# Exploring a nanobody interface on Fusobacterium Cas2

A phenylalanine on one of the target's helices sits at the heart of this site, with other aromatic side chains nearby and lysines and a glutamate around them. The target is the CRISPR-associated endonuclease Cas2 from Fusobacterium, and the binder is a nanobody. All structures here are computed, and every gain or loss in binding is a prediction that no measurement has confirmed.

Target sequence: MKYIISYDISNNIKRKEFSIFLISNNFIRIQKSIFLGEIKKEFLLEKTLIFNSFLNNKNDSLFICPLCCEDLYKSYFLGKTFDLDNFDSFKQFILF

Starting nanobody: QVQLVETGGGSVQAGDSLTLSCAASERIPNVLSIGWYRQVPGKEREPVAALVGDDDDPNYADSVEGRFTISRDNAKNTMYLRMSSLKPEDTAVYYCAAAVDRPGLDYEYYWGQGTQVTVSS

Co-folded model of the target and the binder:
């Protein structure tokens, strides 16, 4: 299942570590703090503790949103693009 | 199993310099980051400096930016933290740590035993 992961992490070391962690797990950057990737739903729920380990409980947040293929196909960028080739690859699996 | 050993801690005066070393027992593959944390009694461990990613890209906590320098010597499996312009606020136990990538959206930290740094006014 495809997911958008958006984060607001105050500590610069933890913020950089989380971005590299996502990239090493085949997520692609679509904005500075927004990533797109594909994982199984049940697998994502198991990883809540891992994701929380990057966060300060008082100041940080992580938003994880499922994205259906139809909505991804209808999406587009304005302005700067980060990983357009891999983003277009994700869109190639959209039916209709 | 990888062992991390810190050396170089001690007592110094404000404004002095000190260099910490962290030796690894073997090369650590698949490293997401390697760096230094510190802990003041009664507070949580906080990140201080790290080399994040493949190119040894240094990152620093705001409180130490411009004063501390992280580096490594891959031939010796050793990482260094050069601390200059030390302040009493820098007094803590310093730990070296490595975050290692694991399959399936996972990672693991390896921790050293810690070394005390004390900075007097």
């Amino acid at each position: 299942m495809k997911y958008i992961i958006s984060y607001d992490i105050s500590n610069n070391i933890k913020r950089k570590e989380f971005s590299i962690f996502l990239i090493s797990n085949n997520f692609i950057r679509i904005q500075k703090s927004i990533f797109l990737g594909e994982i199984k739903k049940e697998f994502l729920l198991e990883k809540t503790l891992i994701f929380n380990s990057f966060l300060n409980n008082k100041n940080d947040s992580l938003f994880i949103c499922p994205l259906c293929c139809e909505d991804l196909y209808k999406s587009y960028f304005l302005g700067k693009t980060f990983d357009l080739d891999n983003f277009d690859s994700f869109k190639q699996f959209i039916l209709f | 199993q990888v062992q991390l050993v810190e050396t170089g801690g001690g007592s110094v005066q404000a404004g002095d310099s000190l260099t910490l070393s962290c030796a690894a027992s073997e090369r650590i593959p698949n490293v997401l980051s390697i760096g230094w944390y510190r802990q003041v009694p009664g507070k949580e461990r906080e990140p201080v400096a790290a080399l994040v990613g493949d190119d040894d890209d240094p990152n620093y906590a705001d409180s130490v930016e411009g004063r501390f320098t992280i580096s490594r010597d891959n031939a010796k499996n050793t990482m260094y933290l050069r601390m200059s312009s030390l302040k009493p606020e820098d007094t803590a136990v310093y730990y070296c740590a490595a975050a290692v990538d694991r399959p399936g959206l996972d990672y693991e930290y390896y921790w050293g035993q810690g070394t005390q740094v004390t900075v007097s006014s």

Numbering runs sequentially along each chain, with no antibody scheme. The phenylalanine is the target's Phe21, initially contacted from two of the nanobody's three binding loops, CDR1 and CDR3. Each variant is built from, and compared with, the working design, meaning the best so far.

## Asn59 to Asp

The binder's Asn59, in CDR2, only grazes the target's Ile13 and Lys16. With aspartate there, the variant underperforms in silico and yields no reliable binding pose. An acid near a lysine might look attractive, and the contacts leave this result unexplained.

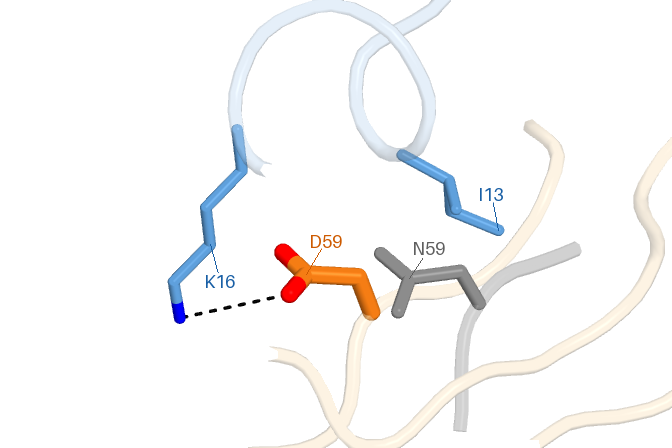
Asn59 to Asp near Ile13 and Lys16, with the old side chain gray, the new one orange and target residues blue. The close-ups each come from a single predicted structure, whose polar contacts are dashed; a bond that most other predictions lack is treated as absent in the text.

## Asp106 to Phe, Tyr107 to Trp

In CDR3, Asp106 forms a salt bridge with the target's Lys47, while Tyr107 lies against Phe21, Ile50 and Phe54 and hydrogen-bonds to Ser53. Changed together, they give a variant that underperforms in silico. Its placement is uncertain. Losing the charge or enlarging the ring could each be responsible.

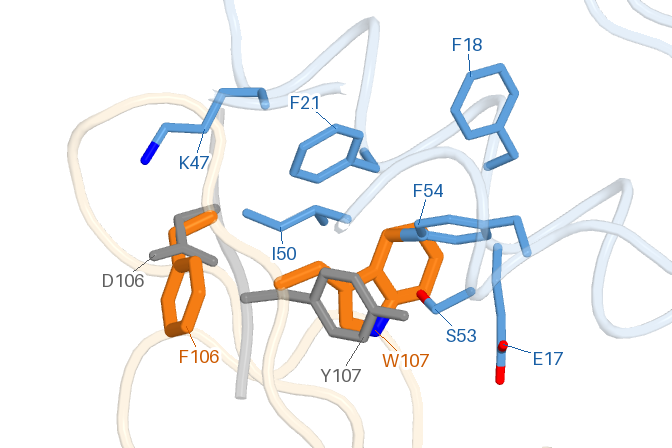
Asp106 to Phe and Tyr107 to Trp, with the target's Phe21, Lys47, Ile50, Ser53 and Phe54.

## Leu32 to Ile

Leu32, in CDR1, rests on the target's Ile20 and Phe21. The isoleucine variant underperforms in silico, and no dependable pose emerges. The two residues are equally large, but isoleucine branches closer to the backbone, so shape probably matters here.

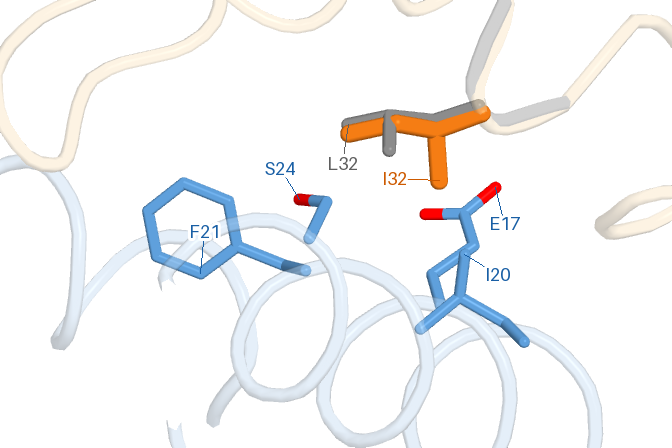
Leu32 to Ile beside the target's Ile20 and Phe21.

## Leu105 to Phe, Tyr107 to Ala

Leu105, in CDR3, nestles among the target's Phe21, Asn25, Phe27, Ile39, Phe43, Lys47 and Phe51, and its backbone hydrogen-bonds to Asn25. Tyr107 covers the neighboring hydrophobic patch. In silico, this pair of changes underperforms by a wide margin, leaving no trustworthy pose. Phenylalanine may crowd the pocket, and alanine may leave the patch bare.

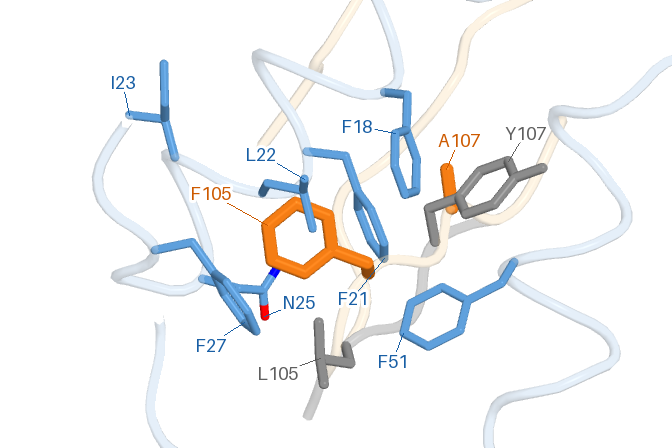
Leu105 to Phe and Tyr107 to Ala, laid onto the earlier pose near the target's Phe21, Asn25, Phe27 and Phe51.

## Ala50 to Leu

Ala50, at the start of CDR2, touches the target's Ile13. Leucine in its place underperforms in silico. The complex cannot be modelled with confidence, perhaps because there is too little room for a longer side chain.

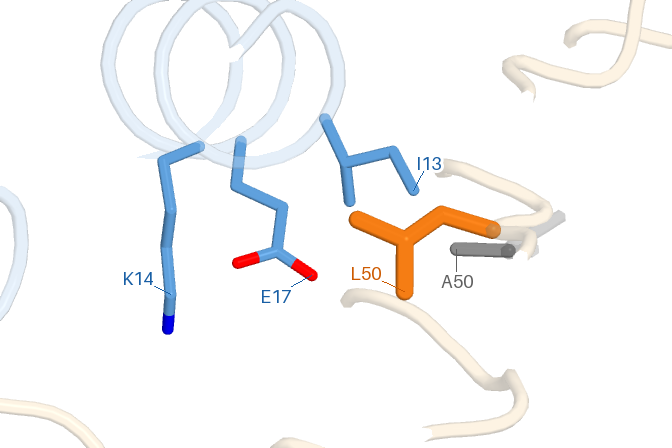
Ala50 to Leu, laid onto the earlier pose by the target's Ile13, Lys14 and Glu17.

## Asp106 to Glu, Tyr107 to Asp

These changes lengthen the acid that pairs with the target's Lys47 and put another acid where tyrosine meets Phe21, Ile50 and Phe54. The variant underperforms heavily in silico and has no convincing pose. Charge on a hydrophobic patch is the likelier problem, though neither change is tested alone.

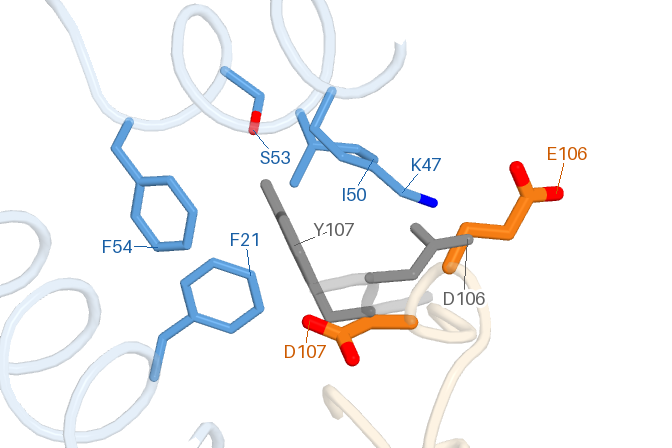
Asp106 to Glu and Tyr107 to Asp, laid onto the earlier pose with the target's Phe21, Lys47, Ile50 and Phe54.

## Ile34 to Leu, Ala99 to Ile

Neither Ile34 in CDR1 nor Ala99 in CDR3 makes steady contact with the target. This variant outperforms the starting design in silico and becomes the working design. Ile99 now leans on the target's Glu17, Leu34 stays out of contact, and the binder's Tyr109 loses its hydrogen bond to Glu17. Either fuller interface packing or a better-seated CDR1 could account for the gain.

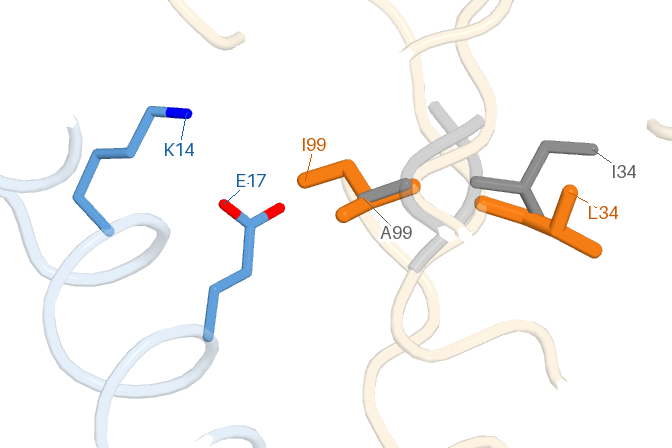
Ile34 to Leu and Ala99 to Ile, with the target's Lys14 and Glu17.

## Pro103 to Gly

Pro103 lies in CDR3 and has no lasting target contact. Glycine outperforms it in silico and is carried forward. Gly103 just brushes the target's Asn25, while the binder's Leu32 loses contact with Glu17 and Leu105 with Ile39. These contacts hardly explain an improvement; a freer backbone may let the loop settle more comfortably.

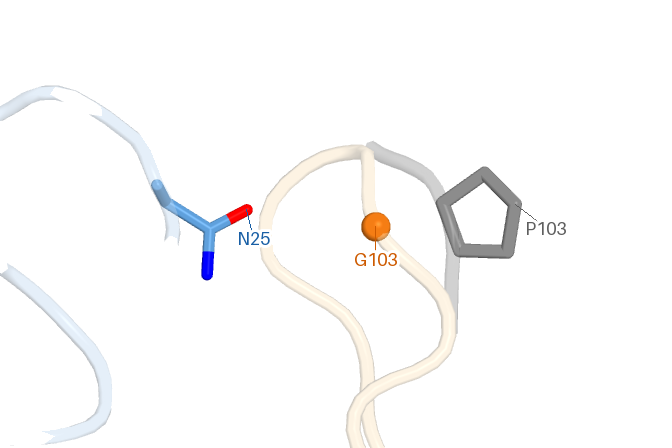
Pro103 to Gly near the target's Asn25.

## Ile99 to Val, Asp101 to Tyr

In CDR3, Ile99 contacts the target's Glu17 and Asp101 hydrogen-bonds to Ser24. The new combination strongly underperforms in silico. Val99 scarcely reaches Glu17, and Tyr101 lies against Ser24 without the hydrogen bond. Reduced packing at 99 or excess bulk at 101 may outweigh contacts recovered elsewhere.

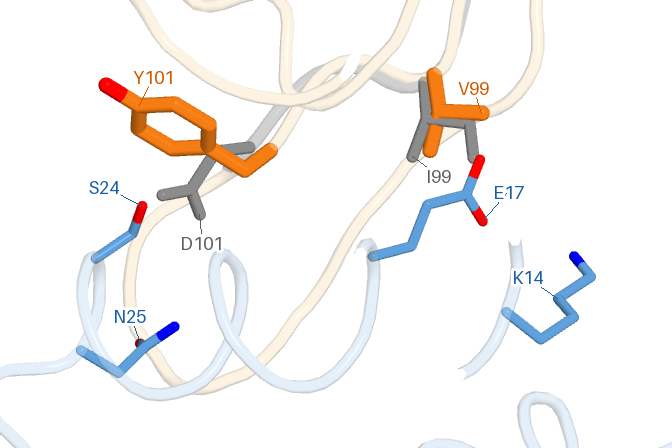
Ile99 to Val and Asp101 to Tyr, with the target's Glu17, Ser24 and Asn25.

## Leu105 to Ser

Here Leu105 changes alone, in the pocket lined by the target's Phe21, Phe27, Phe43 and Phe51. Serine underperforms dramatically in silico, with no reliable pose. A small polar side chain would leave this oily cavity largely empty, which suggests that the leucine is an anchor.

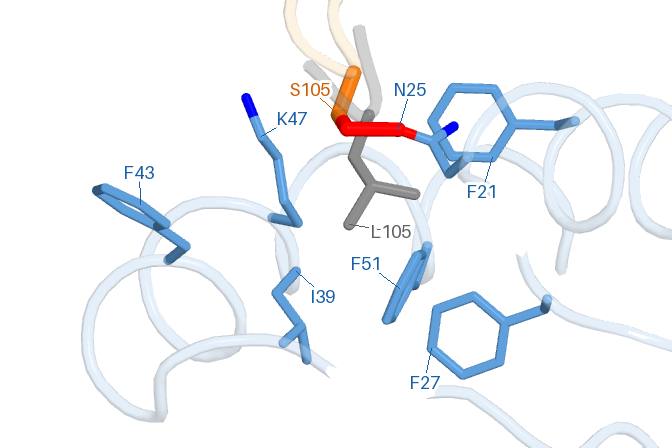
Leu105 to Ser among the target's Phe21, Phe27, Phe43 and Phe51.

## Asp101 to Gly, Leu105 to Gly

Two side chains are removed: one bonds to the target's Ser24 and the other fills the aromatic pocket. The result underperforms severely in silico and cannot be placed confidently. Given the serine variant, emptying the pocket is probably explanation enough.

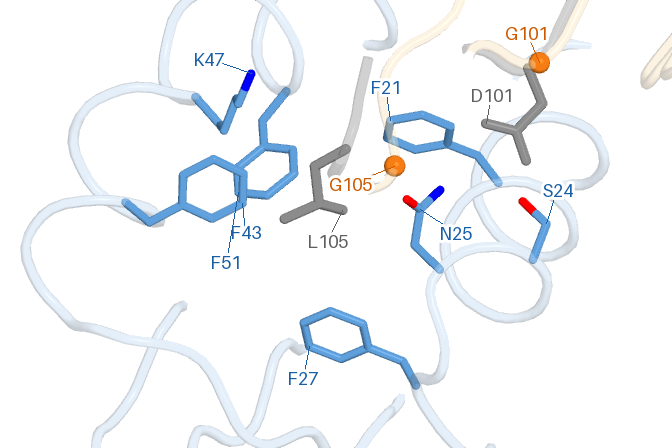
Asp101 to Gly and Leu105 to Gly, laid onto the earlier pose by the target's Phe21, Ser24, Phe43 and Phe51.

## Ile99 to Arg, Leu105 to Met

Ile99 rests on the target's Glu17, and Leu105 occupies the pocket. In silico the variant falls far short, underperforming the working design. Yet Arg99 forms a salt bridge with Glu17 and reaches Phe54, and Met105 keeps the pocket contacts and adds Ile39. Elsewhere, the binder's Tyr37 loses its hydrogen bond to Lys14, Asn59 leaves Lys16, and Tyr107 leaves Phe21. The local gains may come at the expense of the wider fit.

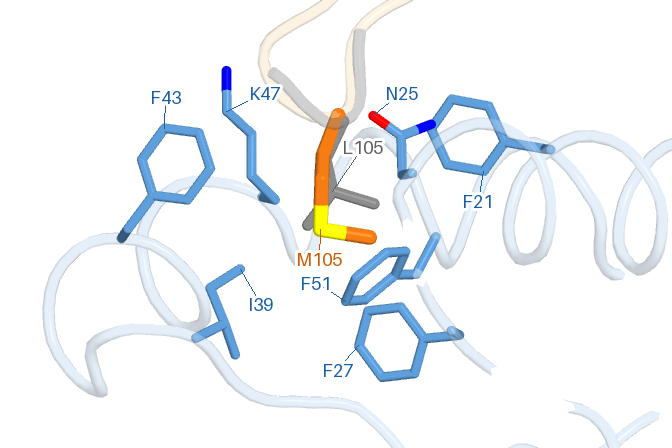
Leu105 to Met amid the target's Phe21, Ile39, Phe43 and Phe51.

## Asp101 to Ile, Arg102 to Leu

Asp101 hydrogen-bonds to the target's Ser24, while its CDR3 neighbor Arg102 makes no steady contact. The variant outperforms the working design in silico and replaces it. Ile101 only skims Ser24 and Leu102 has no regular partner, so that hydrogen bond appears dispensable. Removing two charges might favor the loop's bound shape, but the contacts offer no clear reason.

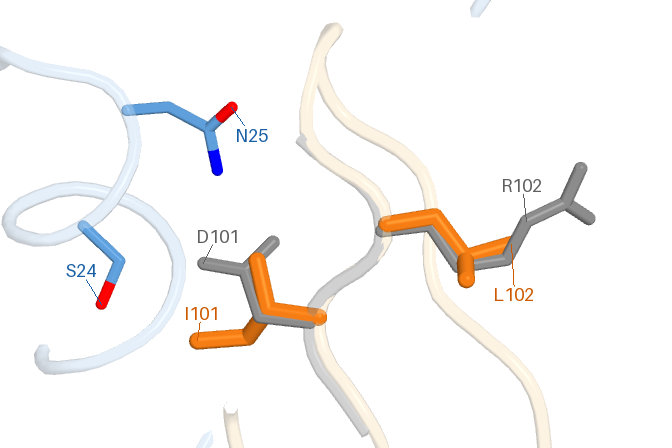
Asp101 to Ile and Arg102 to Leu near the target's Ser24 and Asn25.

## Gly53 to Ile, Asn59 to Ile

In CDR2, Gly53 grazes the target's Ile20 and Asn59 now rests on Lys16. With isoleucine at both, the design underperforms substantially in silico. Ile53 still hardly meets Ile20, Ile59 spreads across Asn12, Ile13 and Lys16, and the binder's Leu105 loses contact with Phe43. Added bulk in CDR2 may shift the nanobody enough to disturb its anchor.

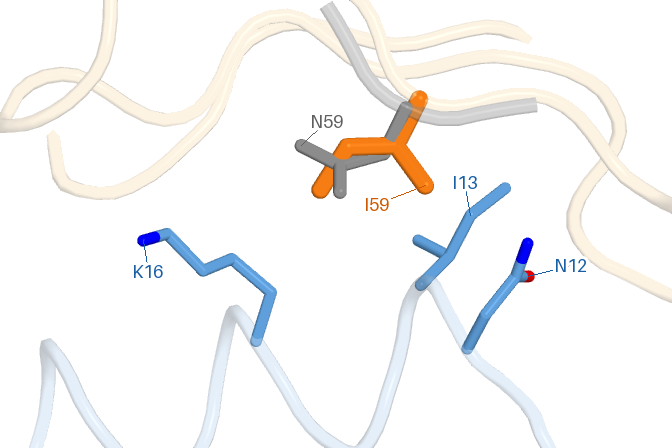
Asn59 to Ile against the target's Asn12, Ile13 and Lys16.

## Ile101 to His

Ile101 makes only glancing contact with the target's Ser24. Histidine underperforms it in silico by a large margin, despite hydrogen-bonding to Ser24 and touching Phe21. The binder's Gly104 switches its backbone hydrogen bond from Lys47 to Asn25, and Leu105 loses Phe43. The ring seems to displace the tip of CDR3.

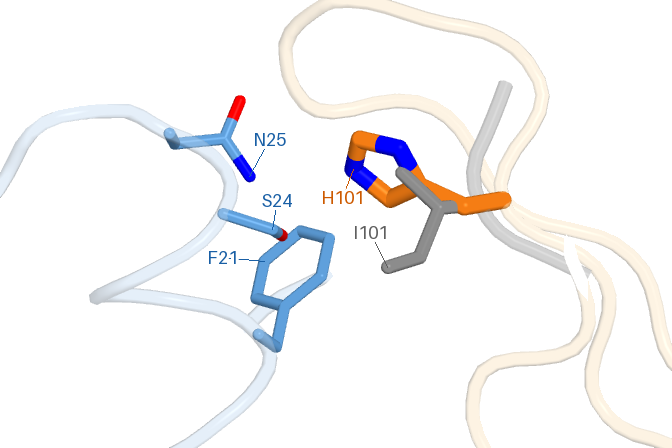
Ile101 to His beside the target's Phe21, Ser24 and Asn25.

## Gly104 to His, Asp106 to Glu

Both CDR3 residues engage the target's Lys47, Gly104 through its backbone and Asp106 through a salt bridge. The variant performs about equally in silico, so the working design stays. Both interactions survive, plausibly because one needs no side chain and either acid can supply the other. This also strengthens the suspicion that Asp107 caused the earlier loss alongside Glu106.

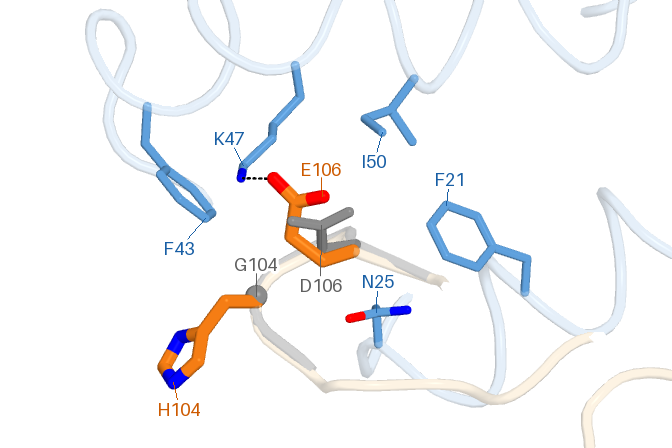
Gly104 to His and Asp106 to Glu around the target's Lys47.

## Gly53 to Tyr, Leu105 to Gln

Gly53 sits at the edge of the target's Ile20, and Leu105 lies in the aromatic pocket. This pairing greatly underperforms in silico, giving no credible pose. A polar amide probably suits the pocket poorly, although tyrosine could also crowd CDR2.

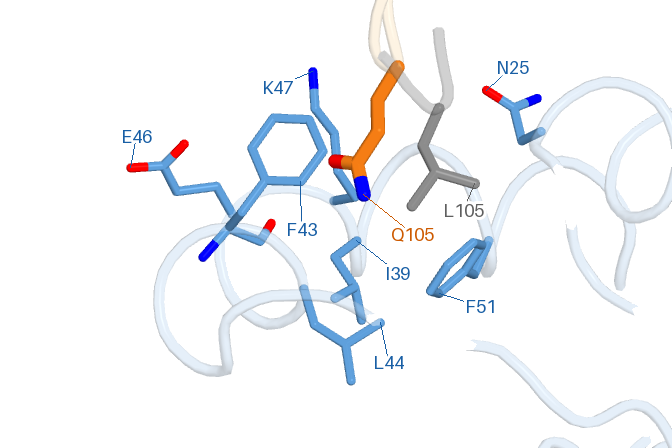
Leu105 to Gln, laid onto the earlier pose among the target's Ile39, Phe43, Lys47 and Phe51.

## Gly53 to Arg, Ile101 to Val

Gly53 and Ile101 lightly touch the target's Ile20 and Ser24, respectively. In silico, the variant underperforms. Arg53 lies along Ile20 and hydrogen-bonds to Ser24, which Val101 also contacts, but the binder's Leu105 loses Phe43 and Asp106 loses its salt bridge with Lys47. Once more, new peripheral contacts may be pulling CDR3 out of position.

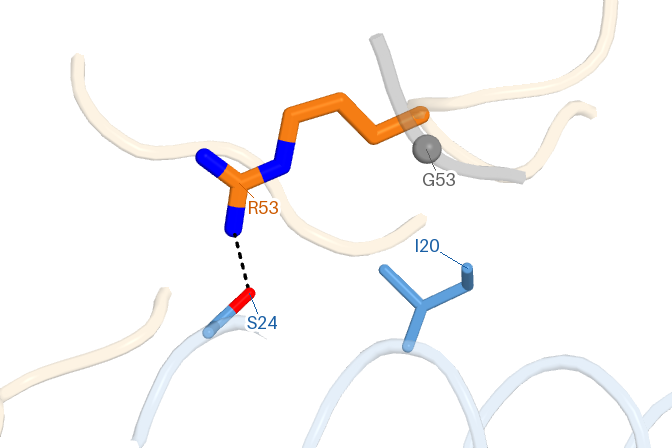
Gly53 to Arg near the target's Ile20 and Ser24.

## The resulting design

The best design overall carries Ile34 to Leu, Ala99 to Ile, Asp101 to Ile, Arg102 to Leu and Pro103 to Gly. It far outperforms the starting nanobody in silico, and its interface is predicted with confidence. None of these residues is among its main target contacts, so they may act by supporting the loops.

Final nanobody: QVQLVETGGGSVQAGDSLTLSCAASERIPNVLSLGWYRQVPGKEREPVAALVGDDDDPNYADSVEGRFTISRDNAKNTMYLRMSSLKPEDTAVYYCAAIVILGGLDYEYYWGQGTQVTVSS

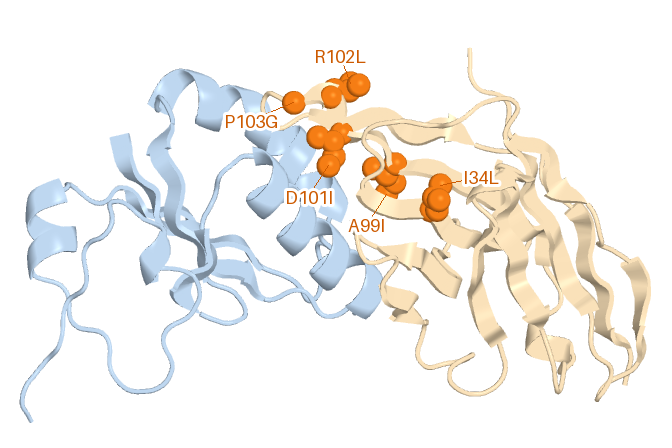
The final complex, with the target pale blue, the binder pale orange and the changed side chains as orange spheres.

## What this target wants from a binder

The predictions favor leucine at binder position 105, in the pocket formed by the target's Phe21, Ile39, Phe43 and Phe51. Beside it, they favor Tyr107 over the target's Ile50, Ser53 and Phe54, an acid at 106 facing Lys47, and Leu32 against Ile20 and Phe21.

The rest of the modelled interface rests on positions never varied. The binder's Ser33 hydrogen-bonds to Glu17, Tyr37 and Tyr109 to Lys14, and the Tyr60 backbone to Asn12. Its Asp57 pairs with Lys16, while Pro47 and Val52 add hydrophobic packing.

The computed results also favor alanine at 50, asparagine at 59, glycine at 53 and 103, and isoleucine at 99 and 101, though the evidence for 53 and 99 comes only from paired changes. They argue against small or polar side chains at 105, loss of the tyrosine at 107, rings at 101, and extra contacts that unseat CDR3 from the pocket and Lys47.